# Substitutions in a nanobody directed at a DUF4258 domain-containing protein

The starting design was a nanobody (VHH) that lay against a DUF4258 domain-containing protein, using all three complementarity-determining regions (CDRs) and part of its framework. All structures and binding changes described here are computational predictions, not experimental observations.

Target sequence: MAAAYARGRKGILYATTLAKVTFTRVEIRASARKHGISDEAMLHAYRNALRYVELEYNGEVQLLVIGTDQTGRLIELVIPADQPPRIIHADELRQKFYSYLR

Starting nanobody: QVQLVESGGGLVQPGGRLRLSCAASGFTGEILLMQWYRQSPGTERELVAAILISDGNTDYGDSVKGRFTISRDNAKTTVYLEMNSLKPEDTATYYCSAVIETTQYWGRGTQVTVSS

Predicted complex (target, then binder):
Amino acid sequence: MAAAYARGRKGILYATTLAKVTFTRVEIRASARKHGISDEAMLHAYRNALRYVELEYNGEVQLLVIGTDQTGRLIELVIPADQPPRIIHADELRQKFYSYLR
Amino acid sequence: QVQLVESGGGLVQPGGRLRLSCAASGFTGEILLMQWYRQSPGTERELVAAILISDGNTDYGDSVKGRFTISRDNAKTTVYLEMNSLKPEDTATYYCSAVIETTQYWGRGTQVTVSS
Repeated sequence: MAAAYARGRKGILYATTLAKVTFTRVEIRASARKHGISDEAMLHAYRNALRYVELEYNGEVQLLVIGTDQTGRLIELVIPADQPPRIIHADELRQKFYSYLR
Repeated sequence: QVQLVESGGGLVQPGGRLRLSCAASGFTGEILLMQWYRQSPGTERELVAAILISDGNTDYGDSVKGRFTISRDNAKTTVYLEMNSLKPEDTATYYCSAVIETTQYWGRGTQVTVSS
């Protein structure tokens, strides 16, 4: 949702801000591979993200990252807000999240 | 009814420039994202550039970073691709794509040929 995006930008120094610097290393967790998104696709979307959305799940903040892979397919990533930065989920962008591109 | 019309392709020498345009029409709702892809025969389609229409945030394929620039017009219905320092490897059919609401649409493509 657009409101979640606005909240996620309130001065939190998280991997998303640092990822735009292009030098932030990110761990890819085994859970992120379960939907068949390649490591290369995840890293392209992470390094060149189009949109960041702060989400809250069970009291914990997670970052939804929307970008593309190297073929232009829309990709969603989930990254917990705590250190170190790690991708725990990756899939083709689900339709329910298209509104976050507004 | 939705149309994406690419234009601006052609033949150019190495080191040259071209500007591609893609105009969207016949849609309802908001255009969220516009992209350029390219494909040569026998190869997989490659991302060239993407732009989020609302805020202008962009992404580029690794092979074109620093040489190509995507931009949008003030009405946010047309995107451009400025192509500089063109190489023979850039020879391809260039396709426009748009995500409008929840649906992705594709243009028919325009040919770019870089040859001495």

Residues are numbered sequentially along each chain, not by an antibody scheme. In CDR1, binder L32 rested on target L101 and R102, binder L33 met target L74, and binder E30 formed a salt bridge with target R102. In CDR2, binder L52 lay against target L50, R51 and L101, while binder D55 paired with target R51. CDR3 reached the helical target residues Q95 and Y98, and the framework met target Q70 to G72.

## Step 1: D55S/D59E/E101M

Introducing D55S/D59E/E101M sharply lowered predicted affinity, and the starting design remained the current lead. Binder D55 and E101 had formed salt bridges with target R51 and R102, respectively, and binder D59 had hydrogen-bonded to target H44 and T68. The variant could not be placed reliably, so the loss of charge pairing is only a possible cause.

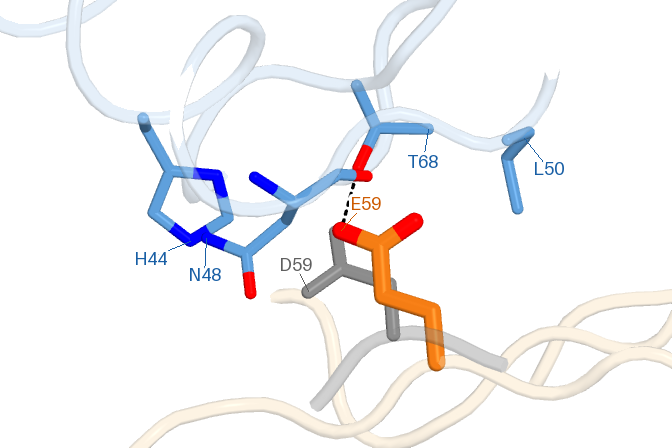
Binder D59E, with the old side chain in gray, the new one in orange, and target H44, N48, L50 and T68 in blue. Only one of the repeated predictions is pictured each time, with dashes for its possible hydrogen bonds; the text goes by what most predictions agree on, which may be fewer bonds.

## Step 2: T102F

The T102F mutant showed diminished binding in the model and was set aside. Binder T102, in CDR3, had rested on target Q95 and Y98. Phenylalanine still touched Q95 and gained a backbone hydrogen bond to it, but despite its larger surface it lost contact with Y98.

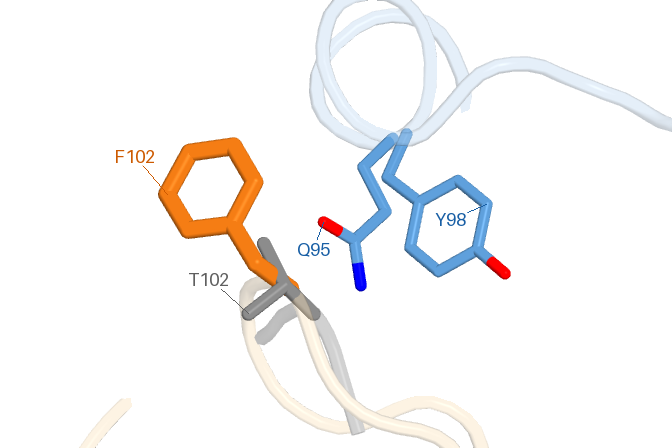
Binder T102F beside target Q95 and Y98.

## Step 3: L33F/L52A/N57H

Predicted binding with L33F/L52A/N57H worsened greatly. The two binder leucines had covered target L50, R51, L74 and L101, and binder N57 had bonded to the backbone of target L50. No dependable pose emerged. Enlarging one leucine while truncating the other may have spoiled the fit to this largely hydrophobic surface.

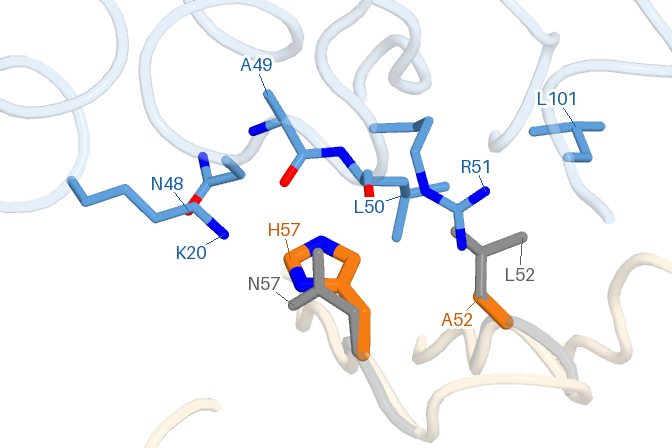
Binder N57H and L52A, laid onto the earlier pose, near target L50, R51 and L101.

## Step 4: D59T/V99Y/E101A

Here D59T/V99Y/E101A raised predicted binding, and the variant became the current lead. Binder T59 exchanged the aspartate's hydrogen bonds to target H44 and T68 for one to N48, and leaned on target L50. Binder Y99 spanned target L74 and Y98, whereas valine had reached only Y98. Binder A101 gave up the salt bridge with target R102. Elsewhere, binder L32 gained contact with target Y98, and binder L47 lost contact with target T71. Broader hydrophobic coverage plausibly outweighed the losses, although no substitution can be credited individually.

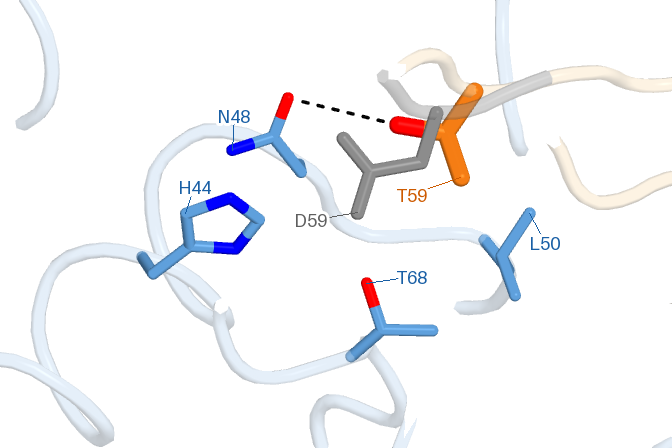
Binder D59T among target H44, N48, L50 and T68.

## Step 5: L33W

The L33W mutant looked like a large step backward in predicted binding. Binder L33 had sat against L74 on a target strand, and with tryptophan there the complex had no convincing arrangement. The indole ring was probably too bulky for this site.

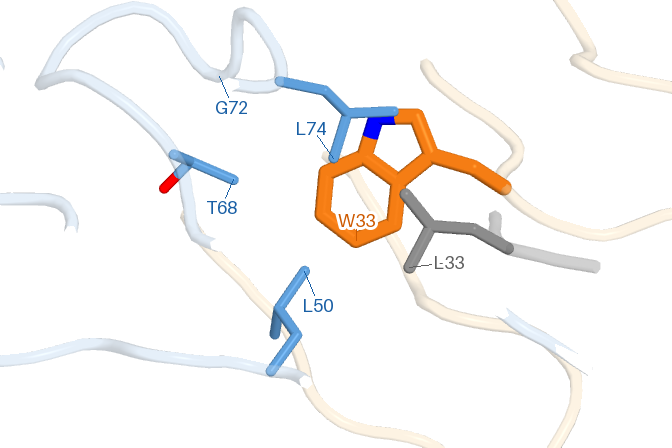
Binder L33W with target L50, T68, G72 and L74.

## Step 6: E30D

Introducing E30D left predicted affinity about the same, and it was not carried forward. The shorter side chain no longer lay along target R102 but kept the salt bridge, suggesting that the extra packing from glutamate mattered little.

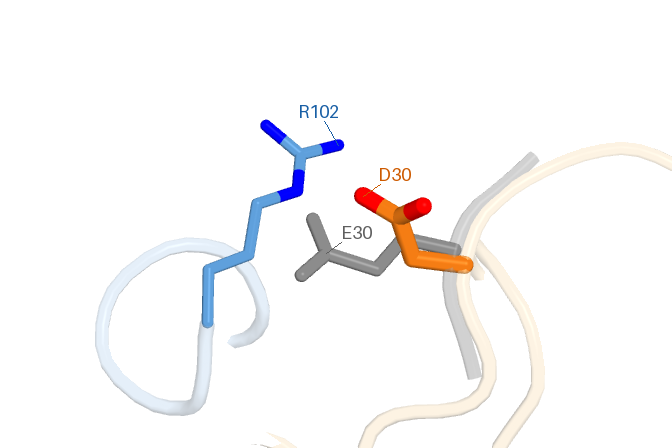
Binder E30D beside target R102.

## Step 7: E30D/L33F/L52T

The E30D/L33F/L52T mutant showed greatly diminished computed binding and had no reliable pose. Because E30D alone had been neutral, suspicion fell on the replaced leucines, which had contacted target L74 and the L50, R51 and L101 cluster. Phenylalanine may have crowded the first site, or the small, polar threonine may have underfilled the second.

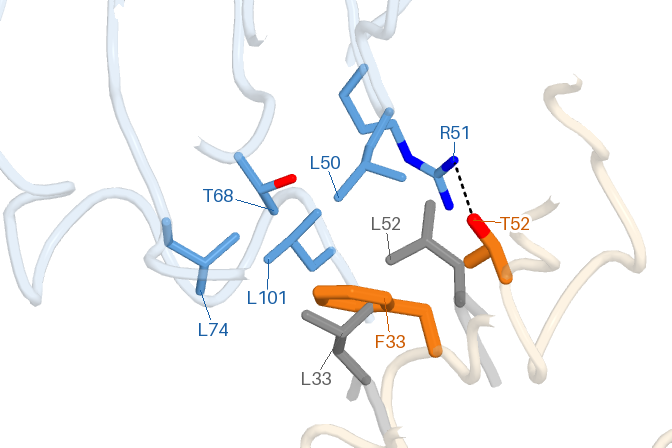
Binder L33F and L52T with target L50, R51, L74 and L101.

## Step 8: E30M/N57I/Y99W

Modelled binding with E30M/N57I/Y99W worsened markedly. Binder M30 touched target R102 without pairing with its charge, and binder I57 could not reproduce the hydrogen bond to the target L50 backbone. Binder W99 added contacts with target G72 and R73. However, binder L33 left target L74, and binder Q35 and L47 lost their hydrogen bonds to target G72 and Q70. The tryptophan may have gained its contacts at its neighbours' expense.

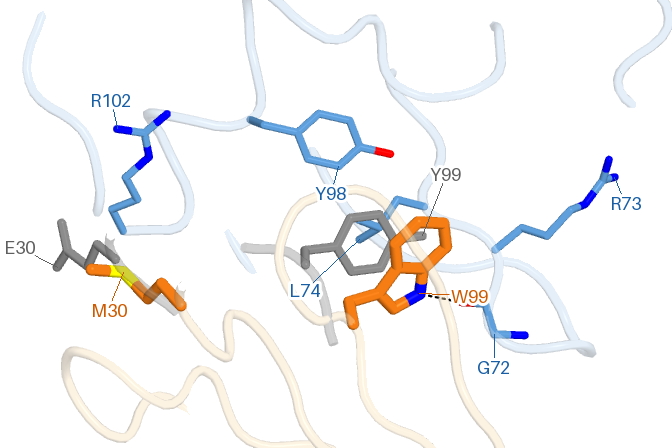
Binder Y99W and E30M with target G72, R73, L74, Y98 and R102.

## Step 9: S54E/D55W/T102V

Here S54E/D55W/T102V lowered predicted binding substantially. Binder E54 and W55 both settled against target R102, but the salt bridge from binder D55 to target R51 disappeared. Binder V102 traded a backbone hydrogen bond to target Q95 for packing against Q95 and Y98, while binder Y99 lost its own contact with Y98. The new packing apparently did not repay these losses.

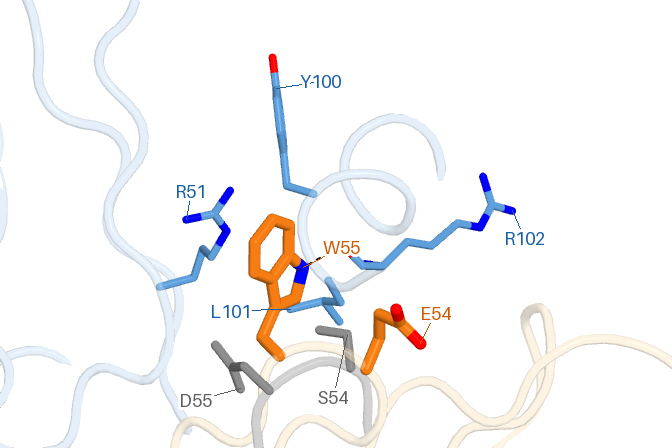
Binder D55W and S54E near target R51, L101 and R102.

## Step 10: L33R/L52Y/Y99F

The L33R/L52Y/Y99F mutant appeared to be a severe setback for predicted binding, and its position on the target was uncertain. Arginine brought a charge to the site facing target L74, and tyrosine brought bulk to the site between target L50 and L101. Either seems a likelier cause than removing the hydroxyl from binder Y99.

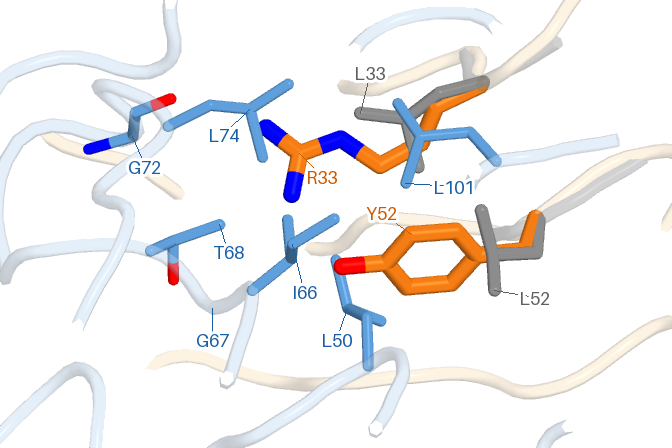
Binder L52Y and L33R, laid onto the earlier pose, near target L50, L74 and L101.

## Step 11: L52I/N57A/Y99F

Introducing L52I/N57A/Y99F roughly maintained predicted affinity, leaving the current lead unchanged. Binder I52 kept the leucine's contacts with target L50, R51 and L101, and binder F99 still spanned target L74 and Y98. Binder A57 lost the hydrogen bond to the target L50 backbone, and binder T102 lost its bond to target Q95. Both bonds seemed dispensable when the hydrophobic contacts were conserved.

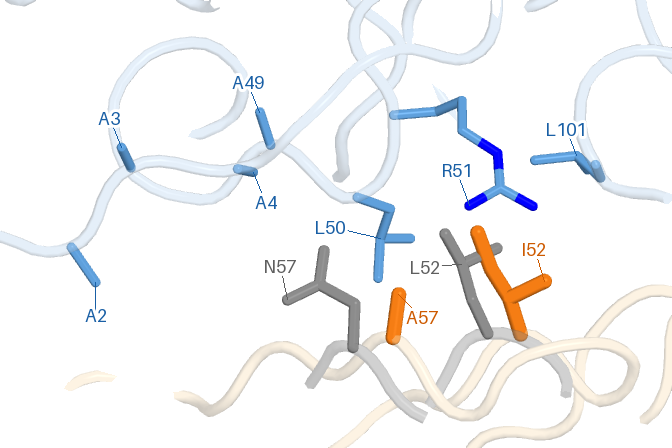
Binder L52I and N57A near target A4, L50, R51 and L101.

## Step 12: L52R/S54R/N57Y

For the L52R/S54R/N57Y mutant, computed binding was much diminished, and no trustworthy pose was found. Binder L52 had lain against target R51 and two leucines, binder S54 had grazed target R51 and R102, and binder N57 had bonded to target L50. Adding arginines near those of the target may have caused repulsion as well as a loss of packing.

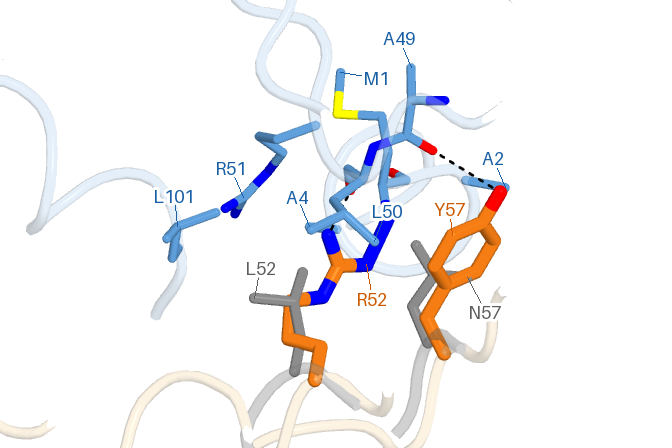
Binder L52R and N57Y near target A4, L50, R51 and L101.

## Step 13: L32Y/L52M/N57R

Predicted binding with L32Y/L52M/N57R worsened greatly. Yet binder Y32 and M52 retained their predecessors' partners, and binder R57 still bonded to the target L50 backbone. Binder S54 and Y99 gained contacts with target R102 and R73, while binder L47 lost its packing against target G72 and binder T102 its bond to target Q95. These contacts do not explain so large a decline.

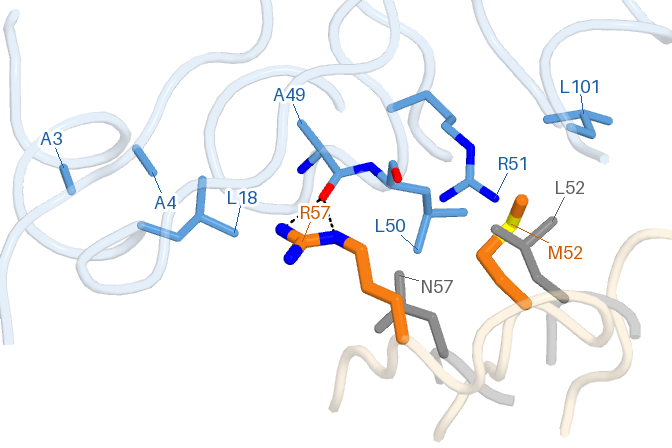
Binder N57R and L52M near target A4, L50, R51 and L101.

## Step 14: L32K/L52Q/T59D

Here L32K/L52Q/T59D lowered modelled binding steeply, leaving no credible pose. T59D restored the starting residue, while the other substitutions put polar groups where leucines had covered target L101. The lysine may also have been repelled by target R102.

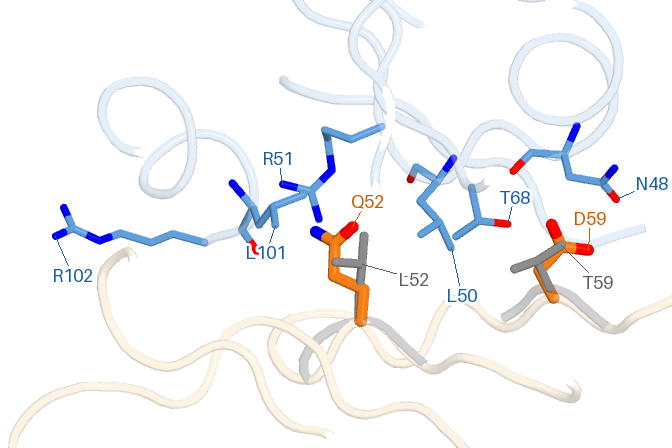
Binder L52Q and T59D, laid onto the earlier pose, near target N48, L50, R51 and L101.

## Step 15: L32D/D55G/Y99I

The L32D/D55G/Y99I mutant looked far weaker in the prediction. Binder D32 formed a salt bridge with target R102, but binder E30 lost its own, and position 32 no longer reached target Y98. Binder G55 could not pair with target R51, whereas binder I99 still touched target L74 and Y98. The added acid thus seemed merely to replace one charge pair while another was lost.

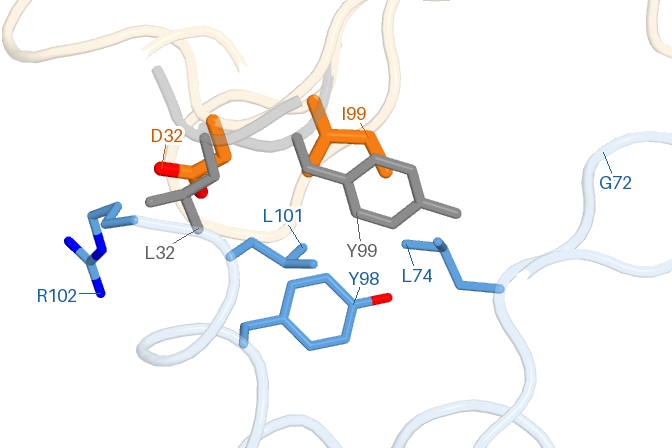
Binder L32D and Y99I with target L74, Y98, L101 and R102.

## Step 16: Q35L

Introducing Q35L raised predicted affinity, and it joined D59T/V99Y/E101A in the current lead. Binder Q35 had hydrogen-bonded to the backbone of target G72, which leucine only brushed. The contacts alone do not account for the gain. One possibility is that burying the polar amide had cost more than its hydrogen bond returned.

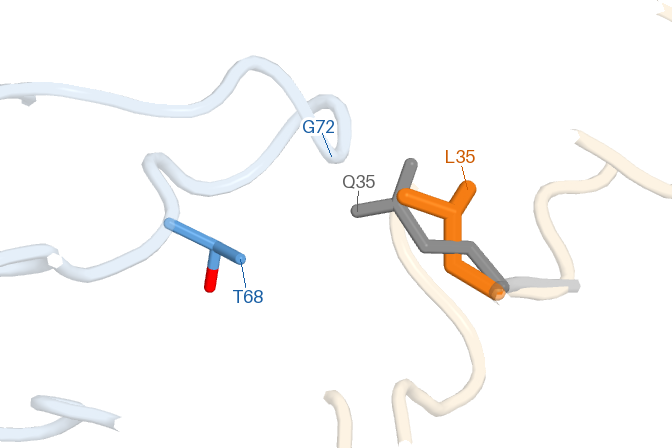
Binder Q35L beside target T68 and G72.

## Step 17: L52Y

The L52Y mutant showed severely diminished predicted binding and could not be positioned with confidence. Since isoleucine had been tolerated here, the space bounded by target L50, R51 and L101 appeared to suit a branched aliphatic side chain better than a large, hydroxyl-bearing ring.

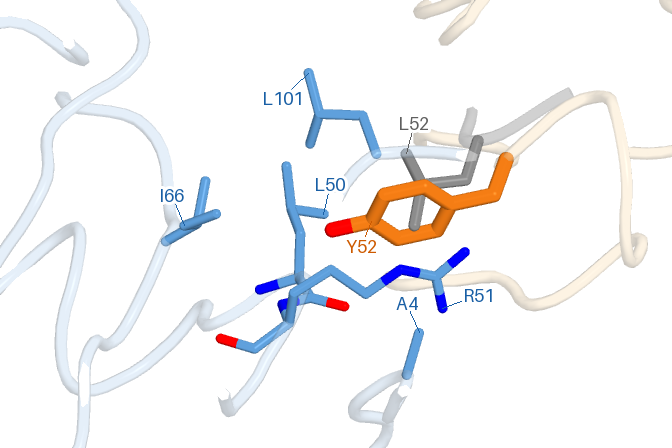
Binder L52Y among target L50, R51, I66 and L101.

## Step 18: L52F/T58S/T102S

Computed binding with L52F/T58S/T102S worsened sharply. Binder F52 touched the same target residues as leucine, binder S102 kept its contacts with target Q95, and binder position 58 had been peripheral already. Binder T59 lost its hydrogen bond to target N48, while binder Y37 gained contacts with target T71 and G72. The ring may have shifted the nanobody, but the contacts leave the size of the loss unexplained.

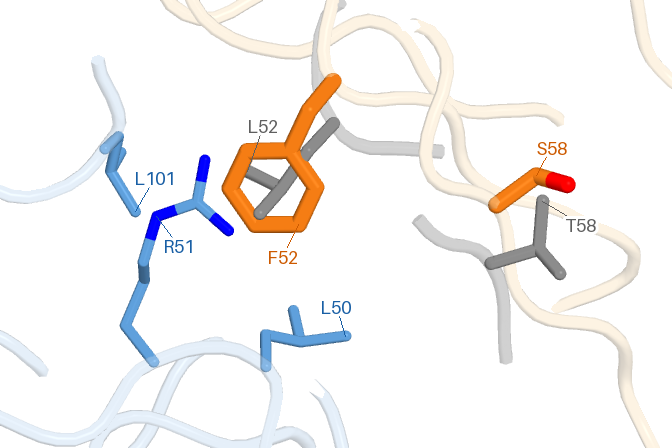
Binder L52F and T58S near target L50, R51 and L101.

## The final design and what the target favors

The best design carried Q35L/D59T/V99Y/E101A. It was predicted to bind far better than the starting nanobody, with moderate confidence in its modelled interface.

Final nanobody: QVQLVESGGGLVQPGGRLRLSCAASGFTGEILLMLWYRQSPGTERELVAAILISDGNTTYGDSVKGRFTISRDNAKTTVYLEMNSLKPEDTATYYCSAYIATTQYWGRGTQVTVSS

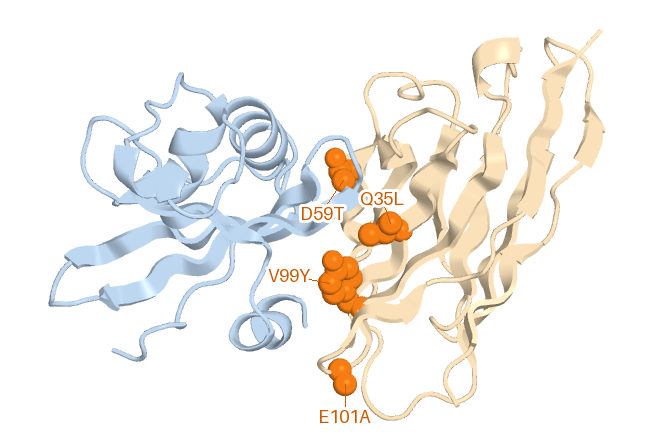
The final complex, with the target in pale blue, the binder in pale orange and the substituted side chains as orange spheres.

The predictions favored closely fitted hydrophobic cover for target L50, L74, Y98 and L101. Binder leucines 32, 33 and 52 supplied much of it, together with tyrosine at 99. Isoleucine at 52 and phenylalanine at 99 were tolerated in combination. Leucine was preferred to glutamine at binder position 35, the only gain traced to a single substitution, while T59, Y99 and A101 were favored as a group.

Around this core, the best-ranked designs kept acidic residues at binder positions 30 and 55. Either glutamate or aspartate at 30 paired with target R102, and in the final design D55 paired with target R7 as well as R51.

The predictions argued most directly against tryptophan at binder position 33, tyrosine at 52 and, less strongly, phenylalanine at 102. Variants that put charged or polar residues in place of the core leucines, or removed the acid at 30 or 55, also fared poorly, although these changes always came with others.